Shaping a nanobody against methylated-DNA--protein-cysteine methyltransferase

How does a binder hold a surface where greasy side chains, exposed backbone and charges of both signs lie close together? Burying nonpolar atoms is generally favorable, but each polar group stripped of water needs a new partner. That is the problem at this site on methylated-DNA--protein-cysteine methyltransferase from Rhodospirillales, a DNA repair protein. Our binder is a nanobody of 115 residues.

Target sequence: MDTAEVTIDSPFGALLLRASDEAITRLTWLMEEDGALRHAPNASRPLERPNSPAHKLLAEATRQLEAYFEGTLRDFALPLAPAGTAFQRRVWHEMAKIPYGETMTYGQLADKSDSVARAVGGACGANPIPIIIPCHRVLGGGGKLGGFSGGLGPDSKRALLEHEGVLTPGFGF

Starting nanobody: QVQLQESGGGLVQAGGSLRLSCAASGSVGSKAYMTWYRQAPGKQREWVATMLPGGGTRYASSVEGRFTLSRDNAKNTVYLQMNSLKPEDTAVYYCNLHEGFDRYWGQGTQVTVSS

Computed backbone of the complex, before any changes:
Amino acid sequence: MDTAEVTIDSPFGALLLRASDEAITRLTWLMEEDGALRHAPNASRPLERPNSPAHKLLAEATRQLEAYFEGTLRDFALPLAPAGTAFQRRVWHEMAKIPYGETMTYGQLADKSDSVARAVGGACGANPIPIIIPCHRVLGGGGKLGGFSGGLGPDSKRALLEHEGVLTPGFGF
Amino acid sequence: QVQLQESGGGLVQAGGSLRLSCAASGSVGSKAYMTWYRQAPGKQREWVATMLPGGGTRYASSVEGRFTLSRDNAKNTVYLQMNSLKPEDTAVYYCNLHEGFDRYWGQGTQVTVSS
């Protein structure tokens, strides 16, 4: 059960993080009603238990995300508990092994997950903790970008890949 | 495949001290969070303290200043030094290891603080 949340500013739009007392469970983009990214996050809401383990975990996750945005952190070290089916969690587990600045195709991820590309694509889109579980690092065949469920969709995926040096700014897809 | 073994529990008078140990065996990576929880009879499990992968420590306000985490990397063991013990510290203490998606629990060690 999630017991805390925090809003984080980022170059990719404002983000909402959620945690239980044991793990990070969700990361989402904050969107305006018209579908635009929110650029100025609201102040974090006071928590019922401000010294809770969930609150302390969100503080650590915030520190790591800020370091990632600054380019000084490439490998997250956080306890994760994304809600999903056993199959989805298996795919997310394999996805999390893809290193910063590297990519994998849906077919390659399917092989590692004992599945097929179509099923794996569905699991990638259902990822509840994007960025930290790096669904942006999974591409279609031939280097095609593929879909993305967070933020501005493919534009946000492209921005994350540019941040990691996979794509040069202005490189066409 | 990580197994956790707690030890060091026992009976102690109020004001006394105990040191709990949590020894981890198996493949423990460099990103593990190691946490102590406790559960008194009829109560919900309560967070006590966490050691982050980089060696940072976090404490519940009810134990801060009295309990101290430390680690022996050669033995893959985390210690909880419990000083100035109070009767309300009486509980079964559980060690937990959480690394990425993988979570492991020890079987617990009883701490009883008599008044």
């Amino acid at each position: 059960m999630d017991t805390a949340e925090v809003t984080i500013d980022s170059p990719f739009g404002a983000l909402l993080l959620r945690a239980s007392d044991e793990a990070i469970t969700r990361l989402t983009w904050l969107m305006e009603e018209d579908g635009a990214l929110r650029h100025a996050p609201n102040a974090s809401r006071p928590l019922e238990r401000p010294n809770s383990p969930a609150h302390k975990l969100l503080a650590e996750a915030t520190r790591q995300l800020e370091a990632y945005f600054e380019g000084t952190l490439r490998d997250f070290a956080l306890p994760l508990a994304p809600a999903g089916t056993a199959f989805q969690r298996r795919v997310w587990h394999e996805m999390a092994k893809i290193p910063y600045g590297e990519t994998m195709t849906y077919g390659q991820l399917a092989d590692k997950s004992d599945s097929v590309a179509r099923a794996v694509g569905g699991a990638c889109g259902a990822n509840p903790i994007p960025i930290i579980i790096p669904c942006h690092r999974v591409l279609g065949g031939g280097g095609k970008l593929g879909g993305f469920s967070g933020g501005l969709g493919p534009d946000s995926k492209r921005a994350l890949l540019e941040h990691e040096g996979v794509l040069t700014p202005g490189f066409g897809f | 495949q990580v197994q956790l073994q707690e030890s060091g529990g026992g009976l102690v008078q109020a004001g006394g001290s105990l040191r709990l140990s949590c020894a981890a065996s198996g493949s423990v990576g460099s990103k593990a969070y190691m946490t102590w929880y406790r559960q008194a009879p009829g109560k919900q499990r309560e967070w006590v303290a966490t050691m982050l992968p980089g060696g940072g420590t976090r404490y519940a306000s009810s134990v801060e200043g009295r309990f101290t985490l430390s680690r022996d990397n050669a033995k893959n063991t985390v210690y909880l030094q419990m000083n100035s013990l109070k009767p309300e510290d009486t509980a079964v203490y559980y060690c937990n290891l959480h690394e990425g998606f993988d979570r492991y629990w020890g079987q617990g060690t009883q701490v009883t603080v008599s008044s």

All structures and outcomes here are a model's predictions, unverified by experiment. Numbering runs sequentially along each chain and follows no antibody scheme.

At the center of the site is a target loop running from Asp75 to Pro82. One target helix presents Lys56, Leu57 and Glu60, and another presents Trp92, His93 and Ala96. The nanobody meets these with its binding loops, CDR1 to CDR3, while in its framework Arg45 pairs with target Glu22 and Trp47 rests on target Pro53 and Lys56. Each round tests swaps against the current lead, the best design so far, beginning with the starting nanobody.

Round 1 is H98R. His98, in CDR3, lies against target Pro79 and hydrogen bonds to the backbone of target Leu80. H98R is expected to lower affinity sharply, so histidine stays. The model cannot place this variant reliably. A plausible reading is that long, charged arginine fits poorly where a compact ring meets the target backbone.

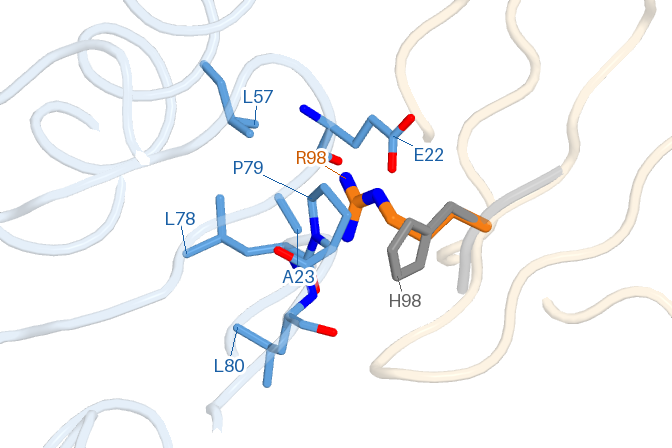
H98R overlaid on the earlier pose near target Pro79 and Leu80, with the old side chain gray, the new one orange and target residues blue. Dashes in these pictures mark polar contacts in a single prediction; the discussion ignores those that don't recur across predictions.

Round 2 is K31I/Y33S/R103Y. In CDR1, Lys31 forms a salt bridge with target Asp75 and touches Ala77, while Tyr33 covers target Ala77 through Pro79 and hydrogen bonds to the Ala77 backbone. Arg103, in CDR3, pairs with target Glu22. What this set is predicted to do to binding is weaken it greatly, and it is dropped. No trustworthy pose emerges. Losing positive charges and an aromatic ring could both matter, but we cannot divide the blame.

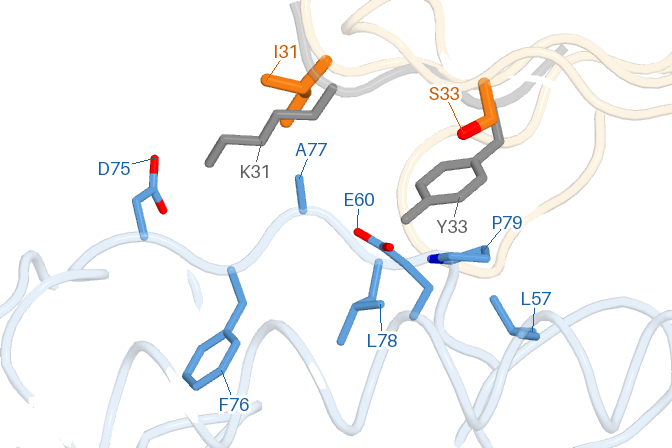
Y33S and K31I overlaid on the earlier pose, beside target Asp75, Ala77 and Pro79.

Round 3 is K31Y, changing only the lysine that meets target Asp75 and Ala77. Here's my read on the prediction: probably a large loss in affinity. The current lead stands. The new contacts are uncertain, but tyrosine has no positive charge to offer the aspartate, which may explain the loss.

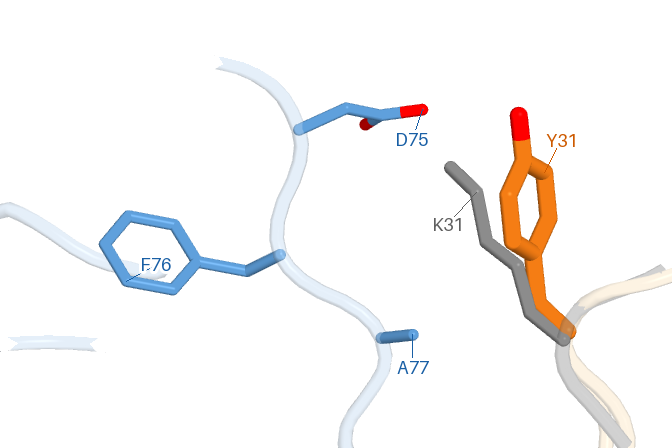
K31Y overlaid on the earlier pose, with target Asp75, Phe76 and Ala77.

Round 4 is Y33W, replacing the ring that lies over target Ala77, Leu78 and Pro79. Should the binder carry Y33W, its predicted affinity will rise, and this variant becomes the current lead. Trp33 keeps those contacts, including the hydrogen bond to the Ala77 backbone, and also reaches target Leu57 and Glu60. The larger indole probably helps by spanning loop and helix while still supplying a hydrogen bond donor.

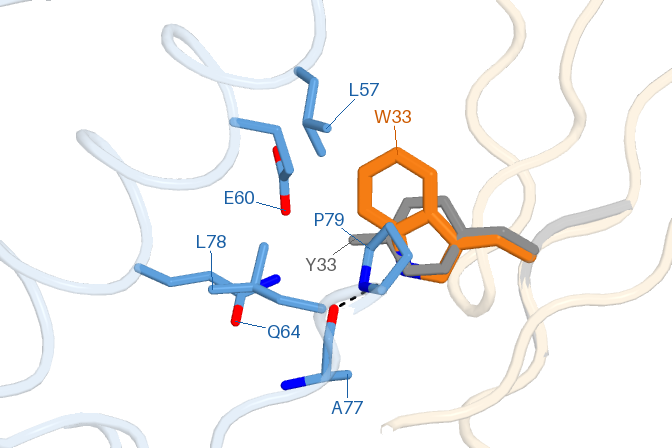
Y33W among target Leu57, Glu60, Ala77, Leu78 and Pro79.

Round 5 tries K31Y with Trp33 present. Here Lys31 lies against target Asp75 and Ala77 and retains its salt bridge. Modelled binding after K31Y is far worse than that of the current lead, so lysine stays. Again the pose is unresolved, and the tryptophan apparently cannot compensate for replacing the lysine.

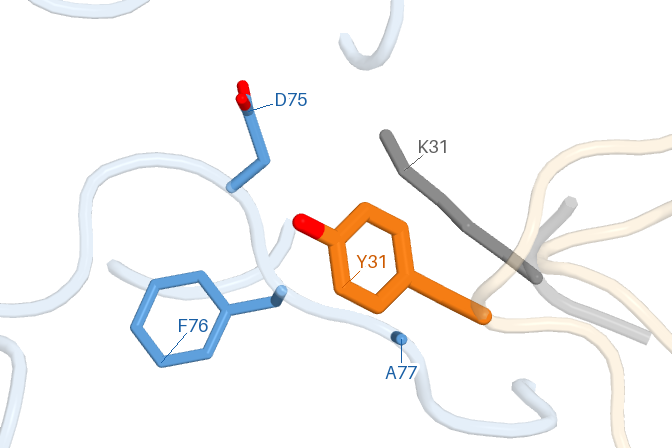
K31Y beside target Asp75, Phe76 and Ala77.

Round 6 is L52Y. Leu52, in CDR2, leans on target Glu60. L52Y is expected to lower affinity substantially and is discarded. Tyr52 still touches Glu60, so the contacts do not explain the result. The rigid ring may simply fit less comfortably.

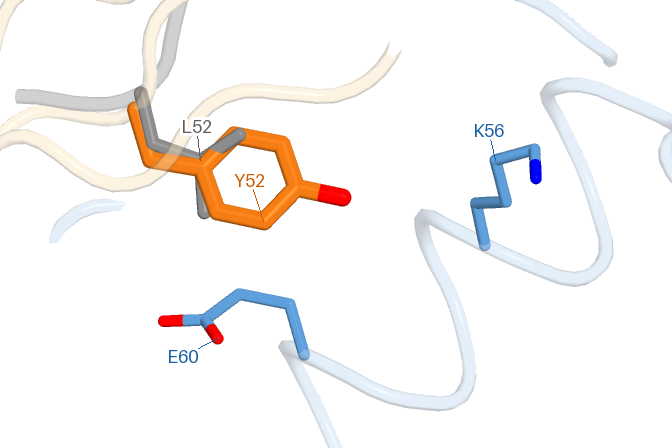
L52Y with target Lys56 and Glu60.

Round 7 is K31F/W33L/H98N. All three old residues meet the central target loop: Lys31 at Asp75, Trp33 from Ala77 to Pro79, and His98 at Pro79 and Leu80. What the combination does to computed binding is weaken it severely, and the current lead is unchanged. The model finds no dependable arrangement. Disturbing several holds on one loop is a likely cause, though no swap is isolated.

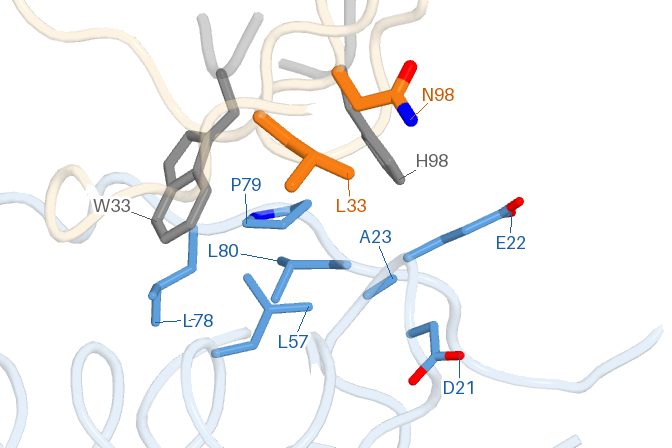
W33L and H98N near target Leu57, Leu78, Pro79 and Leu80.

Round 8 is G56S, at a CDR2 glycine with no persistent target contact. My read on this prediction: probably no real difference in affinity. Glycine is retained. Ser56 makes no lasting contact either, which presumably explains why the small added side chain matters so little.

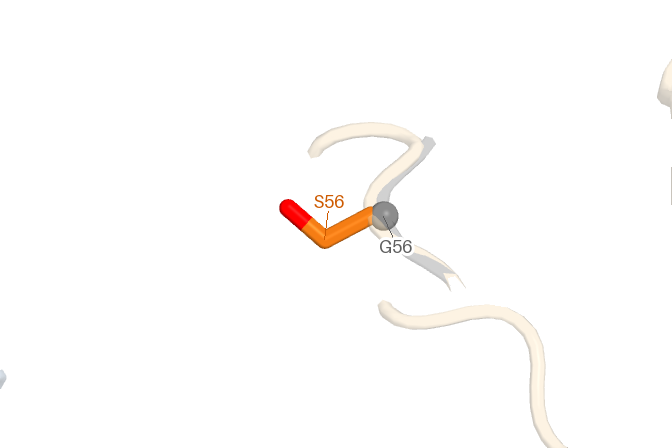
G56S, with no target residue near enough to draw.

Round 9 is W33I/Y59D/G100L. Trp33 spans the target loop and helix, Tyr59 of CDR2 grazes target Lys56, and Gly100 of CDR3 hydrogen bonds to target Leu80, backbone to backbone. Should the binder carry these swaps, its affinity is predicted to fall steeply, so none is kept. Its placement is uncertain. Isoleucine lacks the indole's reach and donor, but either of the other swaps could contribute.

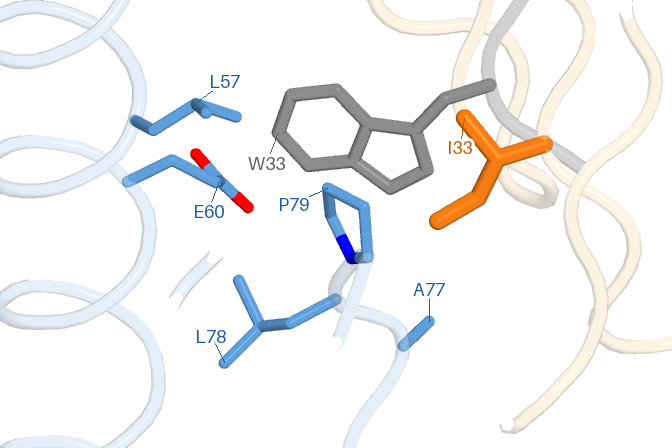
W33I with target Leu57, Glu60, Ala77 and Pro79.

Round 10 is W33Y/G56S/F101I. It returns the loop-covering Trp33 to tyrosine, revisits the noncontacting Gly56, and replaces Phe101 of CDR3, which nestles among target Leu80, Pro82, Trp92, His93, Ala96 and Ile133. Predicted binding afterward is far worse than that of the current lead, which stands. No reliable complex is obtained. Since Tyr33 supported a pose earlier and G56S alone was neutral, I suspect that isoleucine, branched close to the backbone, suits this pocket poorly, although it is not tested alone.

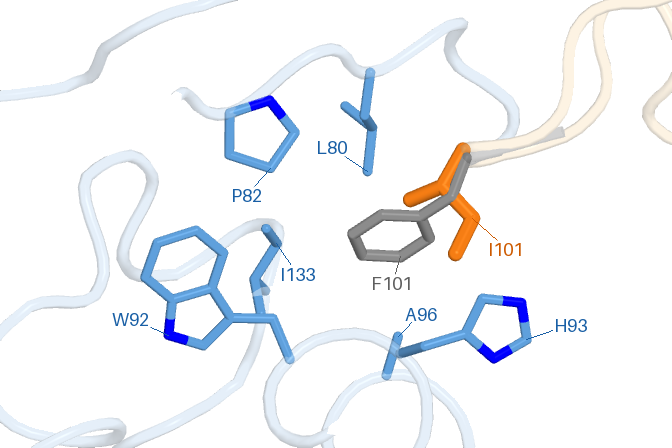
F101I overlaid on the earlier pose, among target Leu80, Pro82, Trp92 and His93.

Round 11 is R58E. Arg58, in CDR2, lies against target Lys56. R58E is expected to raise affinity, and it joins Trp33 in the current lead. Glu58 preserves the contact and adds a salt bridge to Lys56. The likely reason for the gain is that repulsion between like charges becomes attraction.

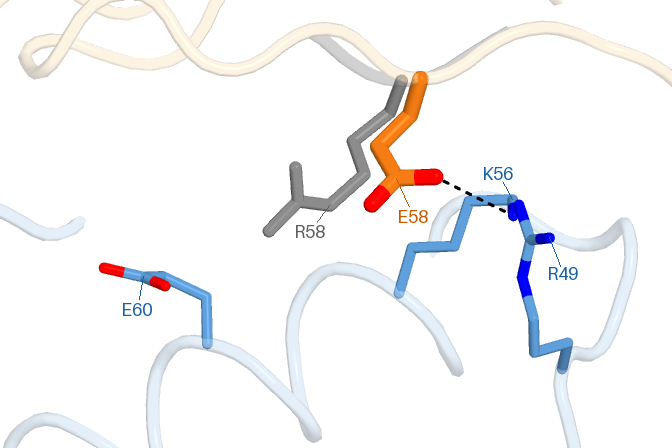
R58E with target Arg49, Lys56 and Glu60.

Round 12 is G100V/F101L/R103K, all in CDR3. Gly100 bonds to the backbone of target Leu80, Phe101 occupies the pocket by target Trp92, and Arg103 pairs with target Glu22. What these swaps are predicted to do to binding is strengthen it, and all three enter the current lead. Val100 keeps the backbone bond and adds packing against Leu80. Leu101 stays in the pocket but no longer reaches Ala96 or Ile133, and Lys103 maintains the salt bridge. Elsewhere, binder Lys31 loses its packing against target Asp75 but keeps the charge pairing. Added nonpolar contact with polar bonds preserved may explain the gain, but the credit belongs to the set.

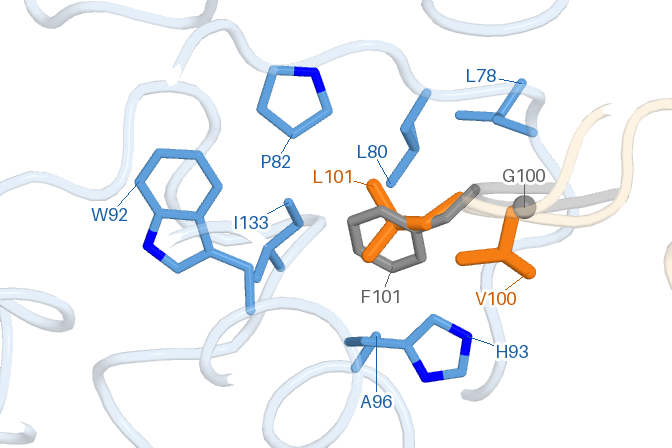
F101L and G100V near target Leu80, Pro82, Trp92 and His93.

Round 13 is W33R/L52D/E58Q. Trp33 covers target Leu57, Glu60 and the central loop, Leu52 touches target Glu60, and Glu58 pairs with target Lys56. Here's my read on the computed result: probably a major loss in affinity. The set is dropped. Without a credible pose we can only infer causes: a charge on a greasy patch, an acid beside Glu60, or the loss of Lys56's charged partner.

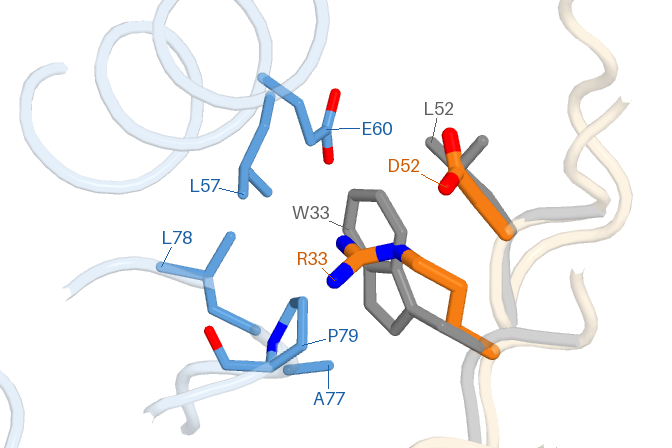
W33R and L52D overlaid on the earlier pose, near target Leu57, Glu60 and Pro79.

Round 14 is K31F/D102S/K103R. Lys31 and Lys103 pair with target Asp75 and Glu22 respectively, and Asp102 of CDR3 hydrogen bonds to target His93. Should the binder carry this set, its modelled affinity will fall a long way, so the current lead remains. The model cannot settle on a placement. Arginine already served at position 103, making the other swaps likelier culprits, and K31F echoes the aromatic swaps tried there before.

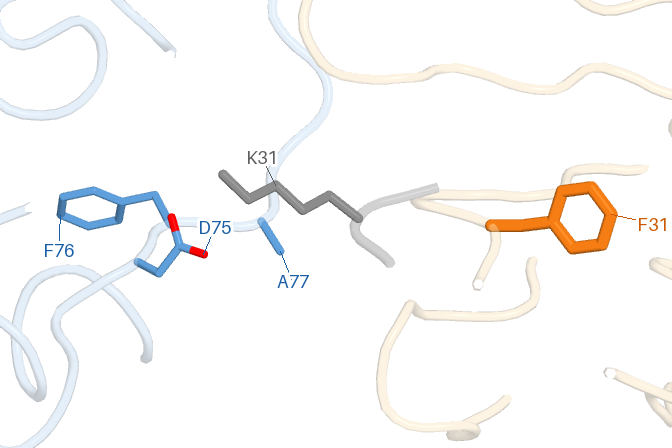
K31F overlaid on the earlier pose, beside target Asp75, Phe76 and Ala77.

Round 15 is K31N, putting a small neutral amide where lysine meets target Asp75 and Ala77. Predicted binding after K31N is worse than that of the current lead, and lysine stays. Asn31 still touches Ala77, but the salt bridge is gone. The loss is milder than with tyrosine, suggesting that charge matters here and that aromatic bulk may cost something extra.

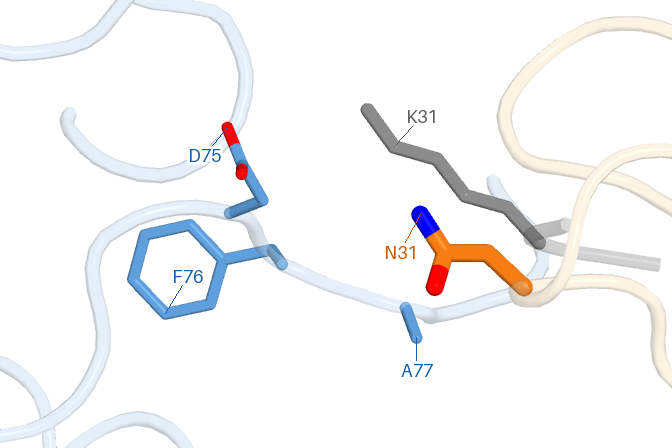
K31N with target Asp75, Phe76 and Ala77.

The best design overall comes from round 12 and carries Y33W/R58E/G100V/F101L/R103K. It is predicted to bind far better than the starting nanobody, and its interface is modelled with confidence.

Final nanobody: QVQLQESGGGLVQAGGSLRLSCAASGSVGSKAWMTWYRQAPGKQREWVATMLPGGGTEYASSVEGRFTLSRDNAKNTVYLQMNSLKPEDTAVYYCNLHEVLDKYWGQGTQVTVSS

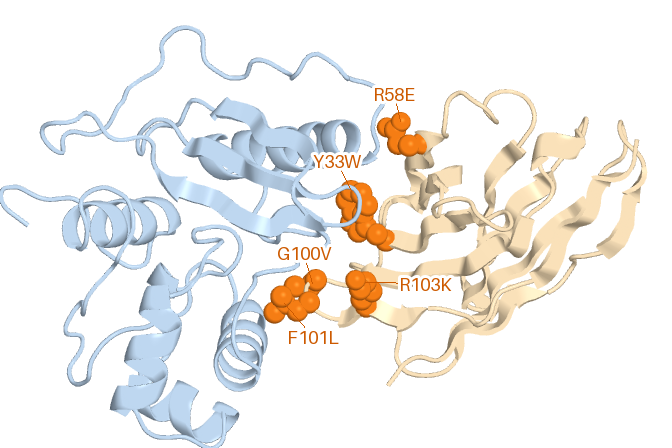
The whole final complex, with the target pale blue, the binder pale orange and side chains that differ from the start as orange spheres.

What does this target want from a binder? Along its central loop, the predictions favor a broad aromatic donor at binder position 33, best supplied by tryptophan, along with histidine at 98 and a backbone hydrogen bond from 100. In CDR3 they favor Val100, Leu101 and Lys103 as a set, with the leucine in the largely nonpolar pocket by target Trp92 and Asp102 bonding to target His93.

Around that core, they favor matched charges: binder Lys31 for target Asp75, binder Glu58 for target Lys56, and binder Arg45 and Lys103 for target Glu22. Binder Trp47 and Leu52 supply packing against the neighboring helix. The predictions argue against neutral residues at 31, especially aromatic ones, and against tyrosine at 52 or arginine at 98. Smaller or charged residues at 33 and isoleucine at 101 also look unfavorable, though that evidence comes from combined swaps.